Client: Here is the target, a DUF3791 domain-containing protein from Prevotellaceae, possibly a single domain of it: MDKIRYINMCITQFGKAFGMPSDMSFNYLKEHKALDFIDECYAAEHLLSLDDAIHDMLIISRRNGGTI

And here is the starting nanobody: QVQLQESGGGLVQAGGSLRLSCAASERTSDIPAMGWFRQGPGKEREFAAAIRLLGGTTYYADSVKGRFTISRDNDKNTVYLQMNSLKPDDTAVYYCAAIGNPRRYDYSSASLYDYWGQGTQVTVSS

Backbone model:
Amino acid sequence: MDKIRYINMCITQFGKAFGMPSDMSFNYLKEHKALDFIDECYAAEHLLSLDDAIHDMLIISRRNGGTI
Amino acid sequence: QVQLQESGGGLVQAGGSLRLSCAASERTSDIPAMGWFRQGPGKEREFAAAIRLLGGTTYYADSVKGRFTISRDNDKNTVYLQMNSLKPDDTAVYYCAAIGNPRRYDYSSASLYDYWGQGTQVTVSS
Repeated sequence: MDKIRYINMCITQFGKAFGMPSDMSFNYLKEHKALDFIDECYAAEHLLSLDDAIHDMLIISRRNGGTI
Repeated sequence: QVQLQESGGGLVQAGGSLRLSCAASERTSDIPAMGWFRQGPGKEREFAAAIRLLGGTTYYADSVKGRFTISRDNDKNTVYLQMNSLKPDDTAVYYCAAIGNPRRYDYSSASLYDYWGQGTQVTVSS
């Protein structure tokens, strides 16, 4: 799976996990540096389970001002 | 800062079982992964098992695979190591450890764990 498709999948599934549409999920993850994280760490993150990757994005978001 | 407290160590006969616990001072949903390392007499510290705390993916050293099971209870902020079919070679101090940085992916490398418990002694008699 290429990087762009993987990142889009992460955005969508993060939104499903936390009850937000994909555009809100994108804005939340972008604002809280989680998209920068998944882009920088794609090589390792895409090898994890999706739940584990979403976990890492949640942790990064919380450390960067995220409230969920 | 994550503080880790191990419990459950002790003396057990070969072939027996023992369950170690590690309580974390922070929510385990805020910790990427936790694991267990051990150091036997005259040996270097070695990896035993690790677990991703939300997704639950587990990792084991070959020497314990099939005999040890790592699990978590995120409601109690606790990780467990169920040790079955114990051998004298399993005698060691067992350390609980936690990765604080989501950018660390080598769960078998002790140098990548930021937080450590004090250790609990497990002694397996023949």

Where do they meet?

Consultant: On a largely helical surface. The target offers hydrophobic Phe37, Cys41, Leu48, Ile59 and Ile60, acidic Glu40, Glu45, Asp51, Asp52 and Asp56, and also His55, Arg62 and Arg63. All the binder's CDR loops take part. Every structure and binding effect here is computed rather than measured. Numbering runs sequentially along each chain, without an antibody scheme.

Client: The first trial takes the starting design as the baseline. Does Y59D with P102D improve affinity?

Consultant: No, predicted affinity drops sharply, and the variant has no reliable pose. The binder's Tyr59 only grazes the target's Leu48, but its Pro102 nestles among the target's Phe37, Asp56, Ile59 and Ile60. A carboxylate probably suits that greasy, partly acidic spot poorly, though either edit could contribute.

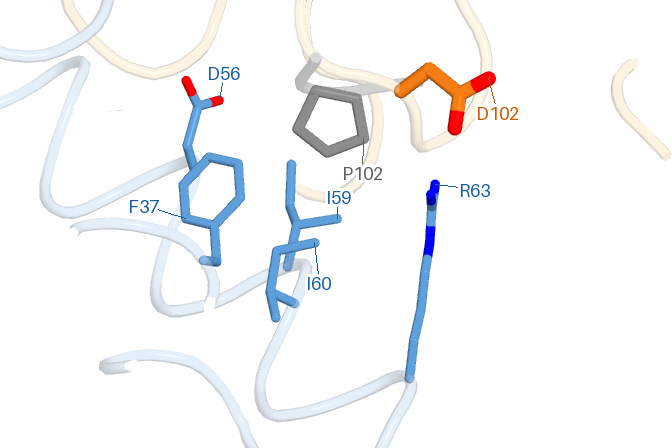
P102D laid onto the earlier pose by the target's Phe37, Asp56, Ile59 and Ile60, with the old side chain gray, the new one orange and target residues blue. Dashes in these pictures mark polar contacts in a single prediction; the text follows the consensus of the predictions, so the two can differ.

Client: Does binding get worse or better with L54F and T57K?

Consultant: Much worse, most likely. In the baseline's CDR2, Leu54 rests against the target's His55 and Thr57 hydrogen-bonds to its Asp52. Lysine might seem a natural partner for aspartate, but it is far longer than threonine. With no dependable pose, the cause stays open.

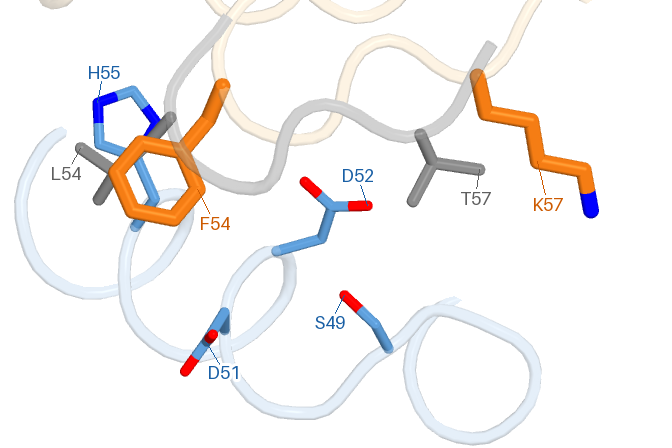
L54F and T57K near the target's Asp51, Asp52 and His55.

Client: Should I prioritize I99L with G100L?

Consultant: Yes, predicted binding rises, and this becomes the baseline. The binder's position 99 has no lasting target contact either way, and Leu100 keeps the backbone hydrogen bond that glycine makes to the target's Arg63. The contacts don't explain the gain. Replacing a flexible glycine may steady CDR3.

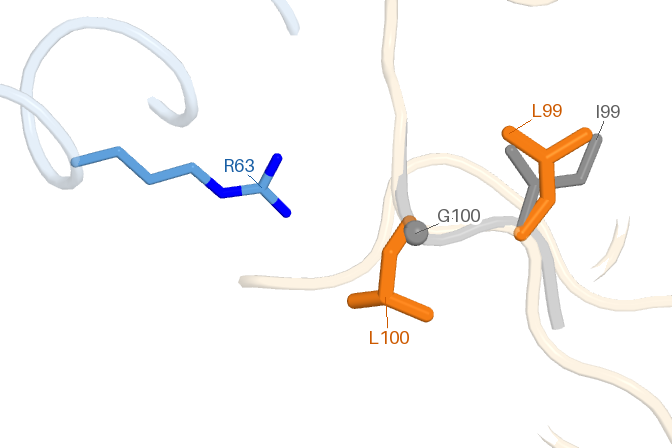
G100L and I99L with the target's Arg63.

Client: Is binding preserved with D30N and Y105I?

Consultant: No, predicted binding is greatly reduced, with no trustworthy pose. Asparagine lacks the charge behind the binder's Asp30 salt bridge to the target's Arg62. The binder's Tyr105 lies along the target's Ala44, Glu45 and Leu48 and hydrogen-bonds to Glu45, which isoleucine's side chain cannot do. Either loss could matter.

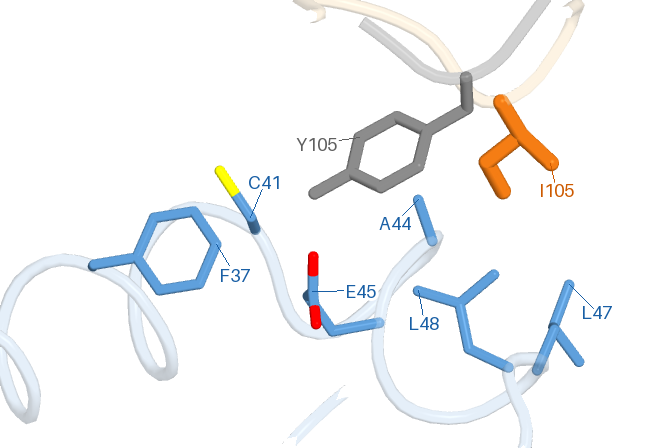
Y105I laid onto the earlier pose beside the target's Ala44, Glu45 and Leu48.

Client: Is the I31L and P32H variant expected to keep, gain or lose binding?

Consultant: It is likely to lose a great deal, and its placement is uncertain. In the baseline's CDR1, Ile31 brushes the target's Ile59 and Pro32 sits against it. Histidine is larger and more polar than proline and frees the backbone, so both fit and loop shape may suffer.

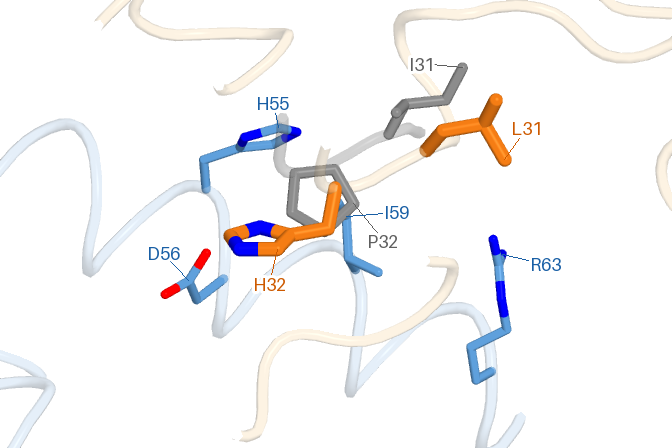
P32H and I31L near the target's His55, Asp56 and Ile59.

Client: Rate P32T with R103E as positive, negative or null for affinity.

Consultant: Negative, most likely. The binder's Thr32 only skims the target's Asp56 and Ile59. Its Glu103 retains arginine's packing against the target's Phe37 and Cys41 and adds Ile60, but the salt bridge to Glu40 becomes a meeting of like charges. Gains elsewhere, including a hydrogen bond from the binder's Ser29 to the target's Arg62, apparently don't compensate.

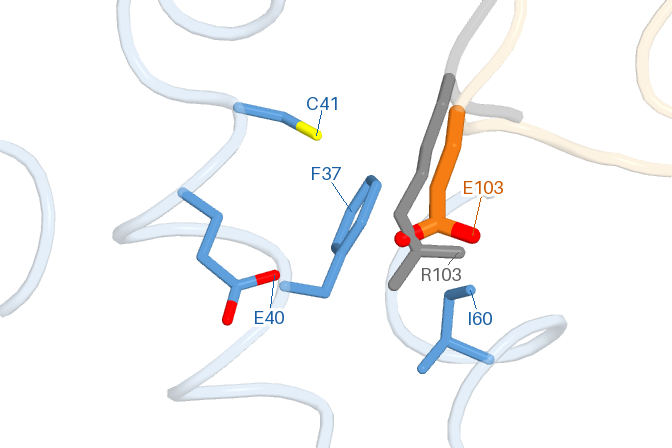
R103E among the target's Phe37, Glu40, Cys41 and Ile60.

Client: Does L54N with Y59L improve affinity?

Consultant: No, modelled affinity falls steeply, and no convincing pose emerges. The binder's Tyr59 has no stable target contact in this baseline, while its Leu54 leans on the target's His55. Small, polar asparagine may cover that ring less well, but the edits aren't separated.

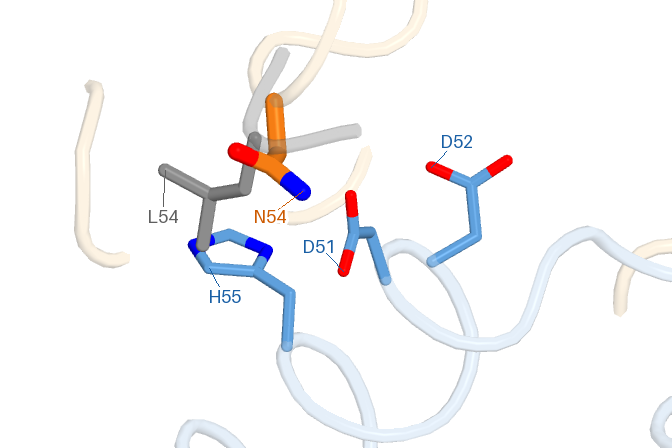
L54N near the target's Asp51, Asp52 and His55.

Client: Is binding worse or better with D30Y and P32Q?

Consultant: Far worse, most likely, and the binder can't be placed with confidence. Tyrosine cannot form Asp30's salt bridge to the target's Arg62, and glutamine puts a flexible, polar chain where proline meets the target's Ile59. I infer that CDR1 loses its footing.

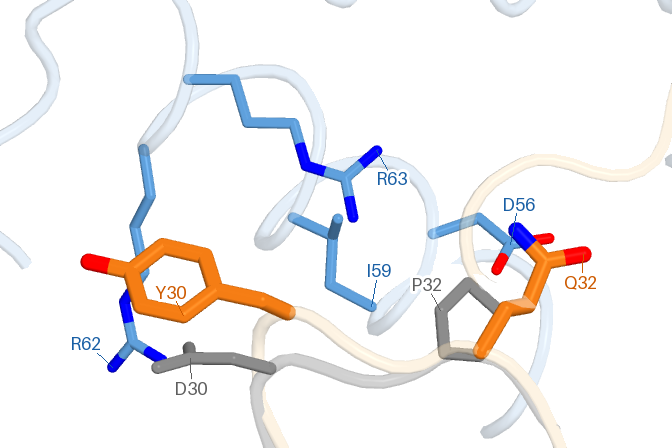
P32Q and D30Y laid onto the earlier pose by the target's Ile59 and Arg62.

Client: Is Y59F with Y105T worth prioritizing?

Consultant: No, deprioritize it; predicted binding falls heavily. The binder's position 59 stays clear of the target. Its Thr105 reaches only the target's Ala44, giving up tyrosine's packing with Glu45 and Leu48 and the hydrogen bond to Glu45. That shorter reach is the likelier cause.

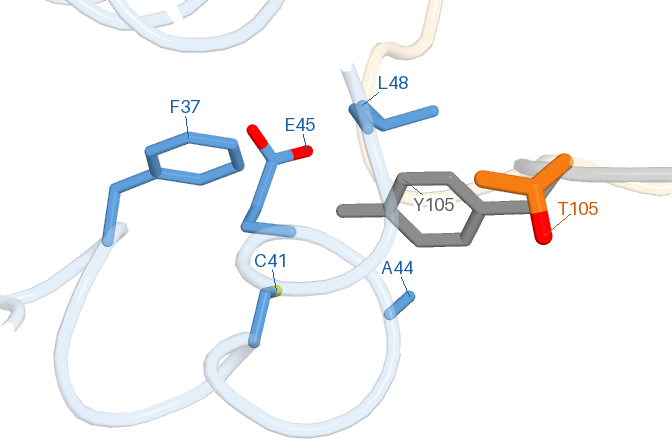
Y105T beside the target's Ala44, Glu45 and Leu48.

Client: Does the L54Y and Y105R variant preserve binding?

Consultant: No, computed binding is much reduced. The binder's Tyr54 touches the target's Asp51 as well as His55. Its Arg105 still lies along the target's Ala44, Glu45 and Leu48, and forms salt bridges to Glu45 and Asp56. These contacts look attractive and don't explain the loss, although pulling charged groups out of water can cost more than pairing them returns.

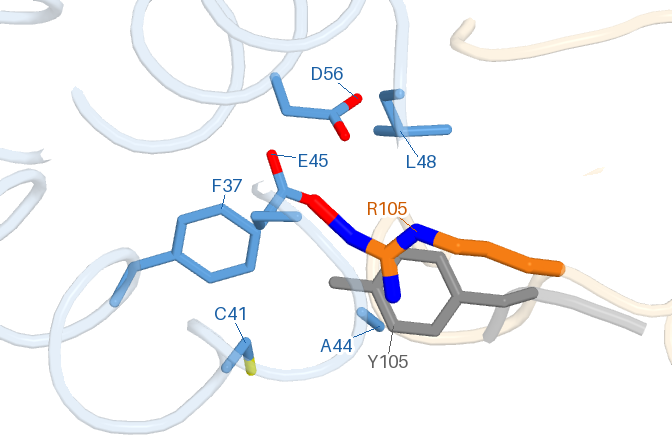
Y105R with the target's Ala44, Glu45, Leu48 and Asp56.

Client: Should I expect R52K with Y105R to keep, gain or lose binding?

Consultant: Expect a large loss, with no settled pose. The binder's Arg52 forms salt bridges to the target's Asp52 and Asp56, and also packs against Asp52 and hydrogen-bonds to its backbone. Lysine keeps the charge but lacks the broad guanidinium group that can span such partners. Y105R recurs, though, so R52K can't be singled out.

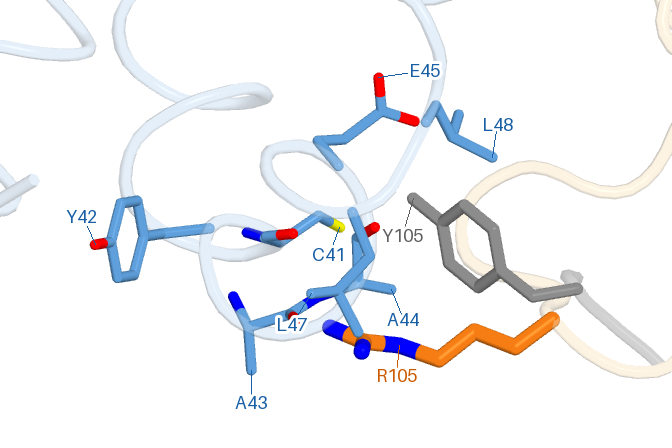
Y105R laid onto the earlier pose near the target's Ala44, Glu45 and Leu48.

Client: How do you rate P32R with R52Y: positive, negative or null?

Consultant: Strongly negative, most likely, and the pose is unreliable. Tyrosine removes the binder's charge facing the target's Asp52 and Asp56, while a long, charged arginine replaces the compact proline against the target's Ile59. Moving the positive charge to another loop appears to be no substitute.

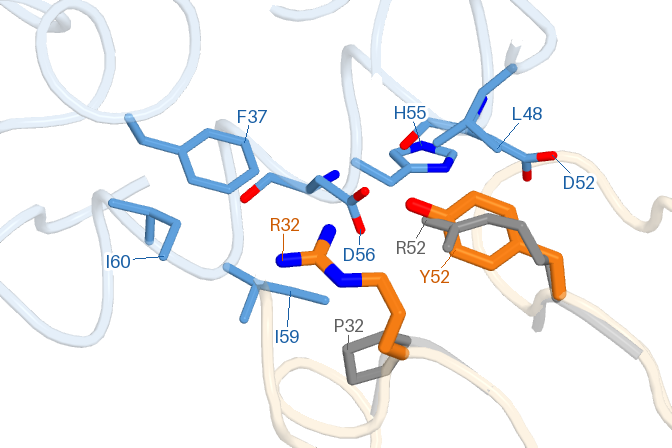
R52Y and P32R laid onto the earlier pose by the target's Asp52, Asp56 and Ile59.

Client: Does L54Y with L112E improve affinity?

Consultant: Yes, predicted affinity improves greatly, making this the baseline. Where the binder's leucine meets only the target's His55, the broader Tyr54 also covers Asp51. The binder's position 112 makes no persistent target contact before or after. The extra packing is a plausible cause, but Glu112 could act indirectly. The result also points to Y105R as the trouble in the earlier pairing with L54Y.

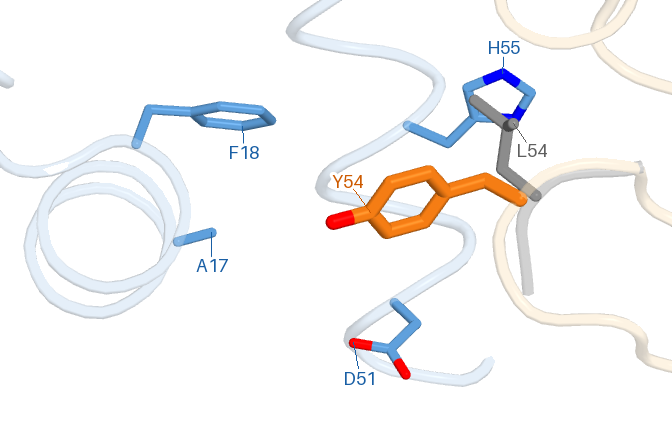
L54Y with the target's Ala17, Phe18, Asp51 and His55.

Client: Do I31F and Y54K make binding worse or better?

Consultant: Considerably worse, most likely, with no credible pose. Lysine gives up the binder's ring against the target's Asp51 and His55, despite offering an opposite charge to the aspartate. Phenylalanine adds bulk where the binder's Ile31 lightly touches the target's His55 and Ile59. Lost packing or crowding could be responsible.

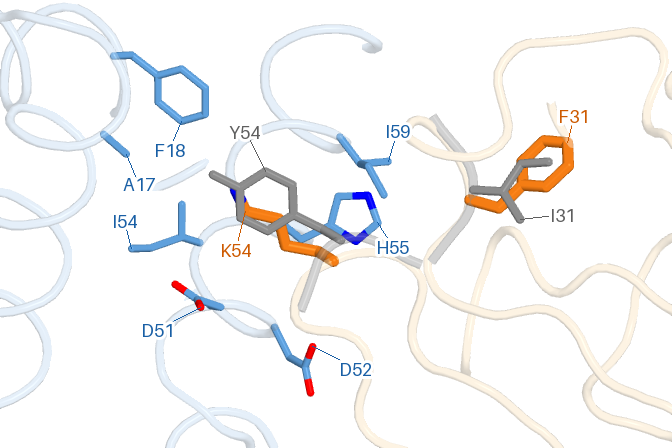
Y54K and I31F laid onto the earlier pose by the target's Asp51, His55 and Ile59.

Client: Should R52H with Y105V be a priority?

Consultant: No, modelled binding falls a long way, and the docking is uncertain. Histidine is shorter than arginine and mostly neutral, so it is poorly equipped to bridge the target's Asp52 and Asp56. Valine has neither tyrosine's reach nor its hydroxyl for the target's Glu45. Both edits probably weaken anchors.

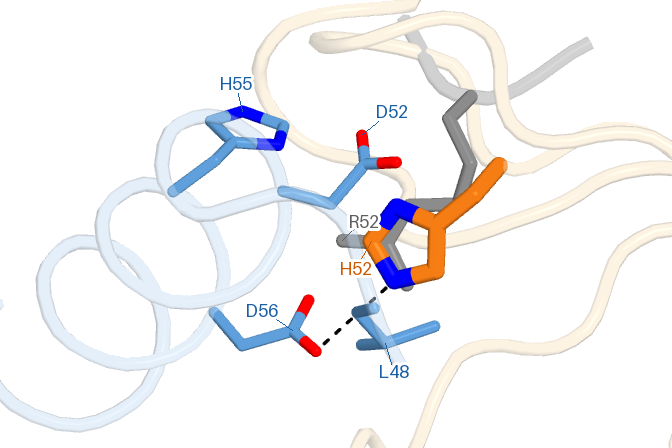
R52H near the target's Leu48, Asp52, His55 and Asp56.

Client: Is binding preserved with P32V and R52Y?

Consultant: No, it is predicted to be sharply reduced. The binder's Val32 only grazes the target's Asp56 and Ile59. Its Tyr52 rests against the target's Leu48 and Asp52 but loses the salt bridges. Farther off, the binder's Asp30 loses its bridge to the target's Arg62, and its Tyr105 the hydrogen bond to Glu45. Despite small gains elsewhere, the disturbance seems to spread across the interface.

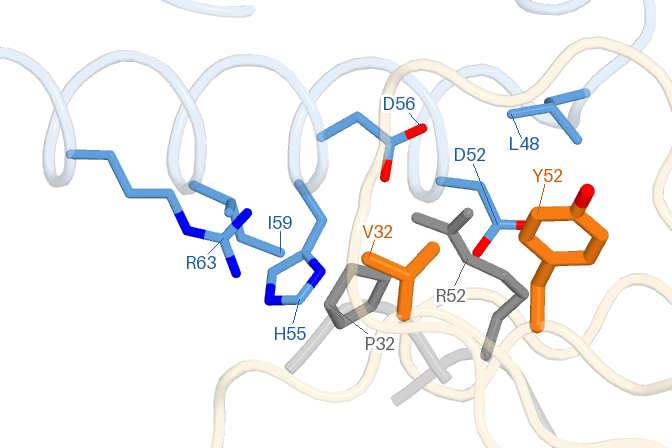
R52Y and P32V among the target's Leu48, Asp52, Asp56 and Ile59.

Client: Would P102F with Y105F keep, gain or lose binding?

Consultant: It is likely to lose much of it. The binder's Phe102 keeps proline's contacts with the target's Phe37, Asp56 and Ile60 and adds Ile59 and Arg63. But its Phe105, lacking the hydroxyl, touches only the target's Ala44. The binder's Arg52 and Thr57 also lose hydrogen bonds to the target's Asp52, though its Gly55 gains one, and its Arg103 leaves the target's Phe37. Added bulk may be shifting the loops.

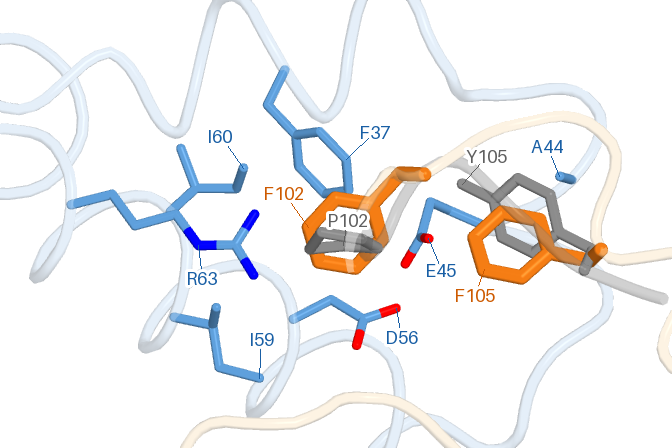
P102F and Y105F with the target's Phe37, Ala44, Glu45 and Ile60.

Client: Which design is best overall?

Consultant: The one carrying L54Y, I99L, G100L and L112E. It has a confidently modelled interface and is predicted to bind far better than the start: QVQLQESGGGLVQAGGSLRLSCAASERTSDIPAMGWFRQGPGKEREFAAAIRLYGGTTYYADSVKGRFTISRDNDKNTVYLQMNSLKPDDTAVYYCAALLNPRRYDYSSASEYDYWGQGTQVTVSS

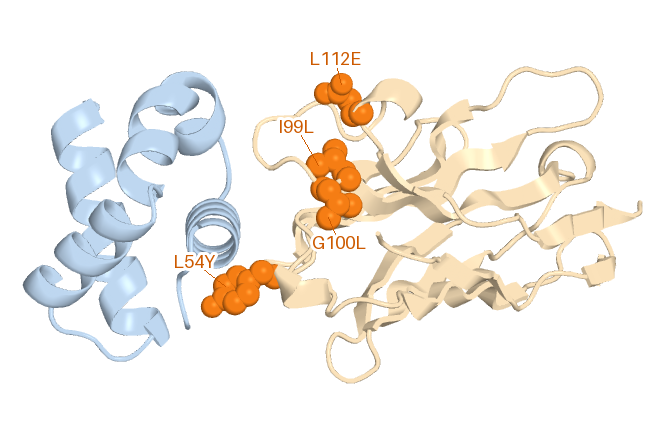
The whole final complex, target pale blue and binder pale orange, with side chains that differ from the start as orange spheres.

Client: What does this target want from a binder?

Consultant: The predictions favor charges placed to match its own: the binder's Arg52 facing the target's Asp52 and Asp56, Arg103 facing Glu40, and Asp30 facing Arg62. They favor compact prolines, at binder position 32 against the target's Ile59 and at 102 against Phe37 and Ile60. They also favor tyrosine at 105, for packing and a hydrogen bond to the target's Glu45, and at 54, over Asp51 and His55. Keep the binder's short, polar Thr57 for the target's Asp52, and retain Leu99, Leu100 and Glu112, whose roles are unexplained.

Because the edits come in pairs, individual preferences remain inferences. Still, the predictions argue against replacing the binder's Arg52, Tyr105 or interface prolines, even with similar residues, against putting acids beside the target's acids, and against assuming that extra contacts raise predicted affinity.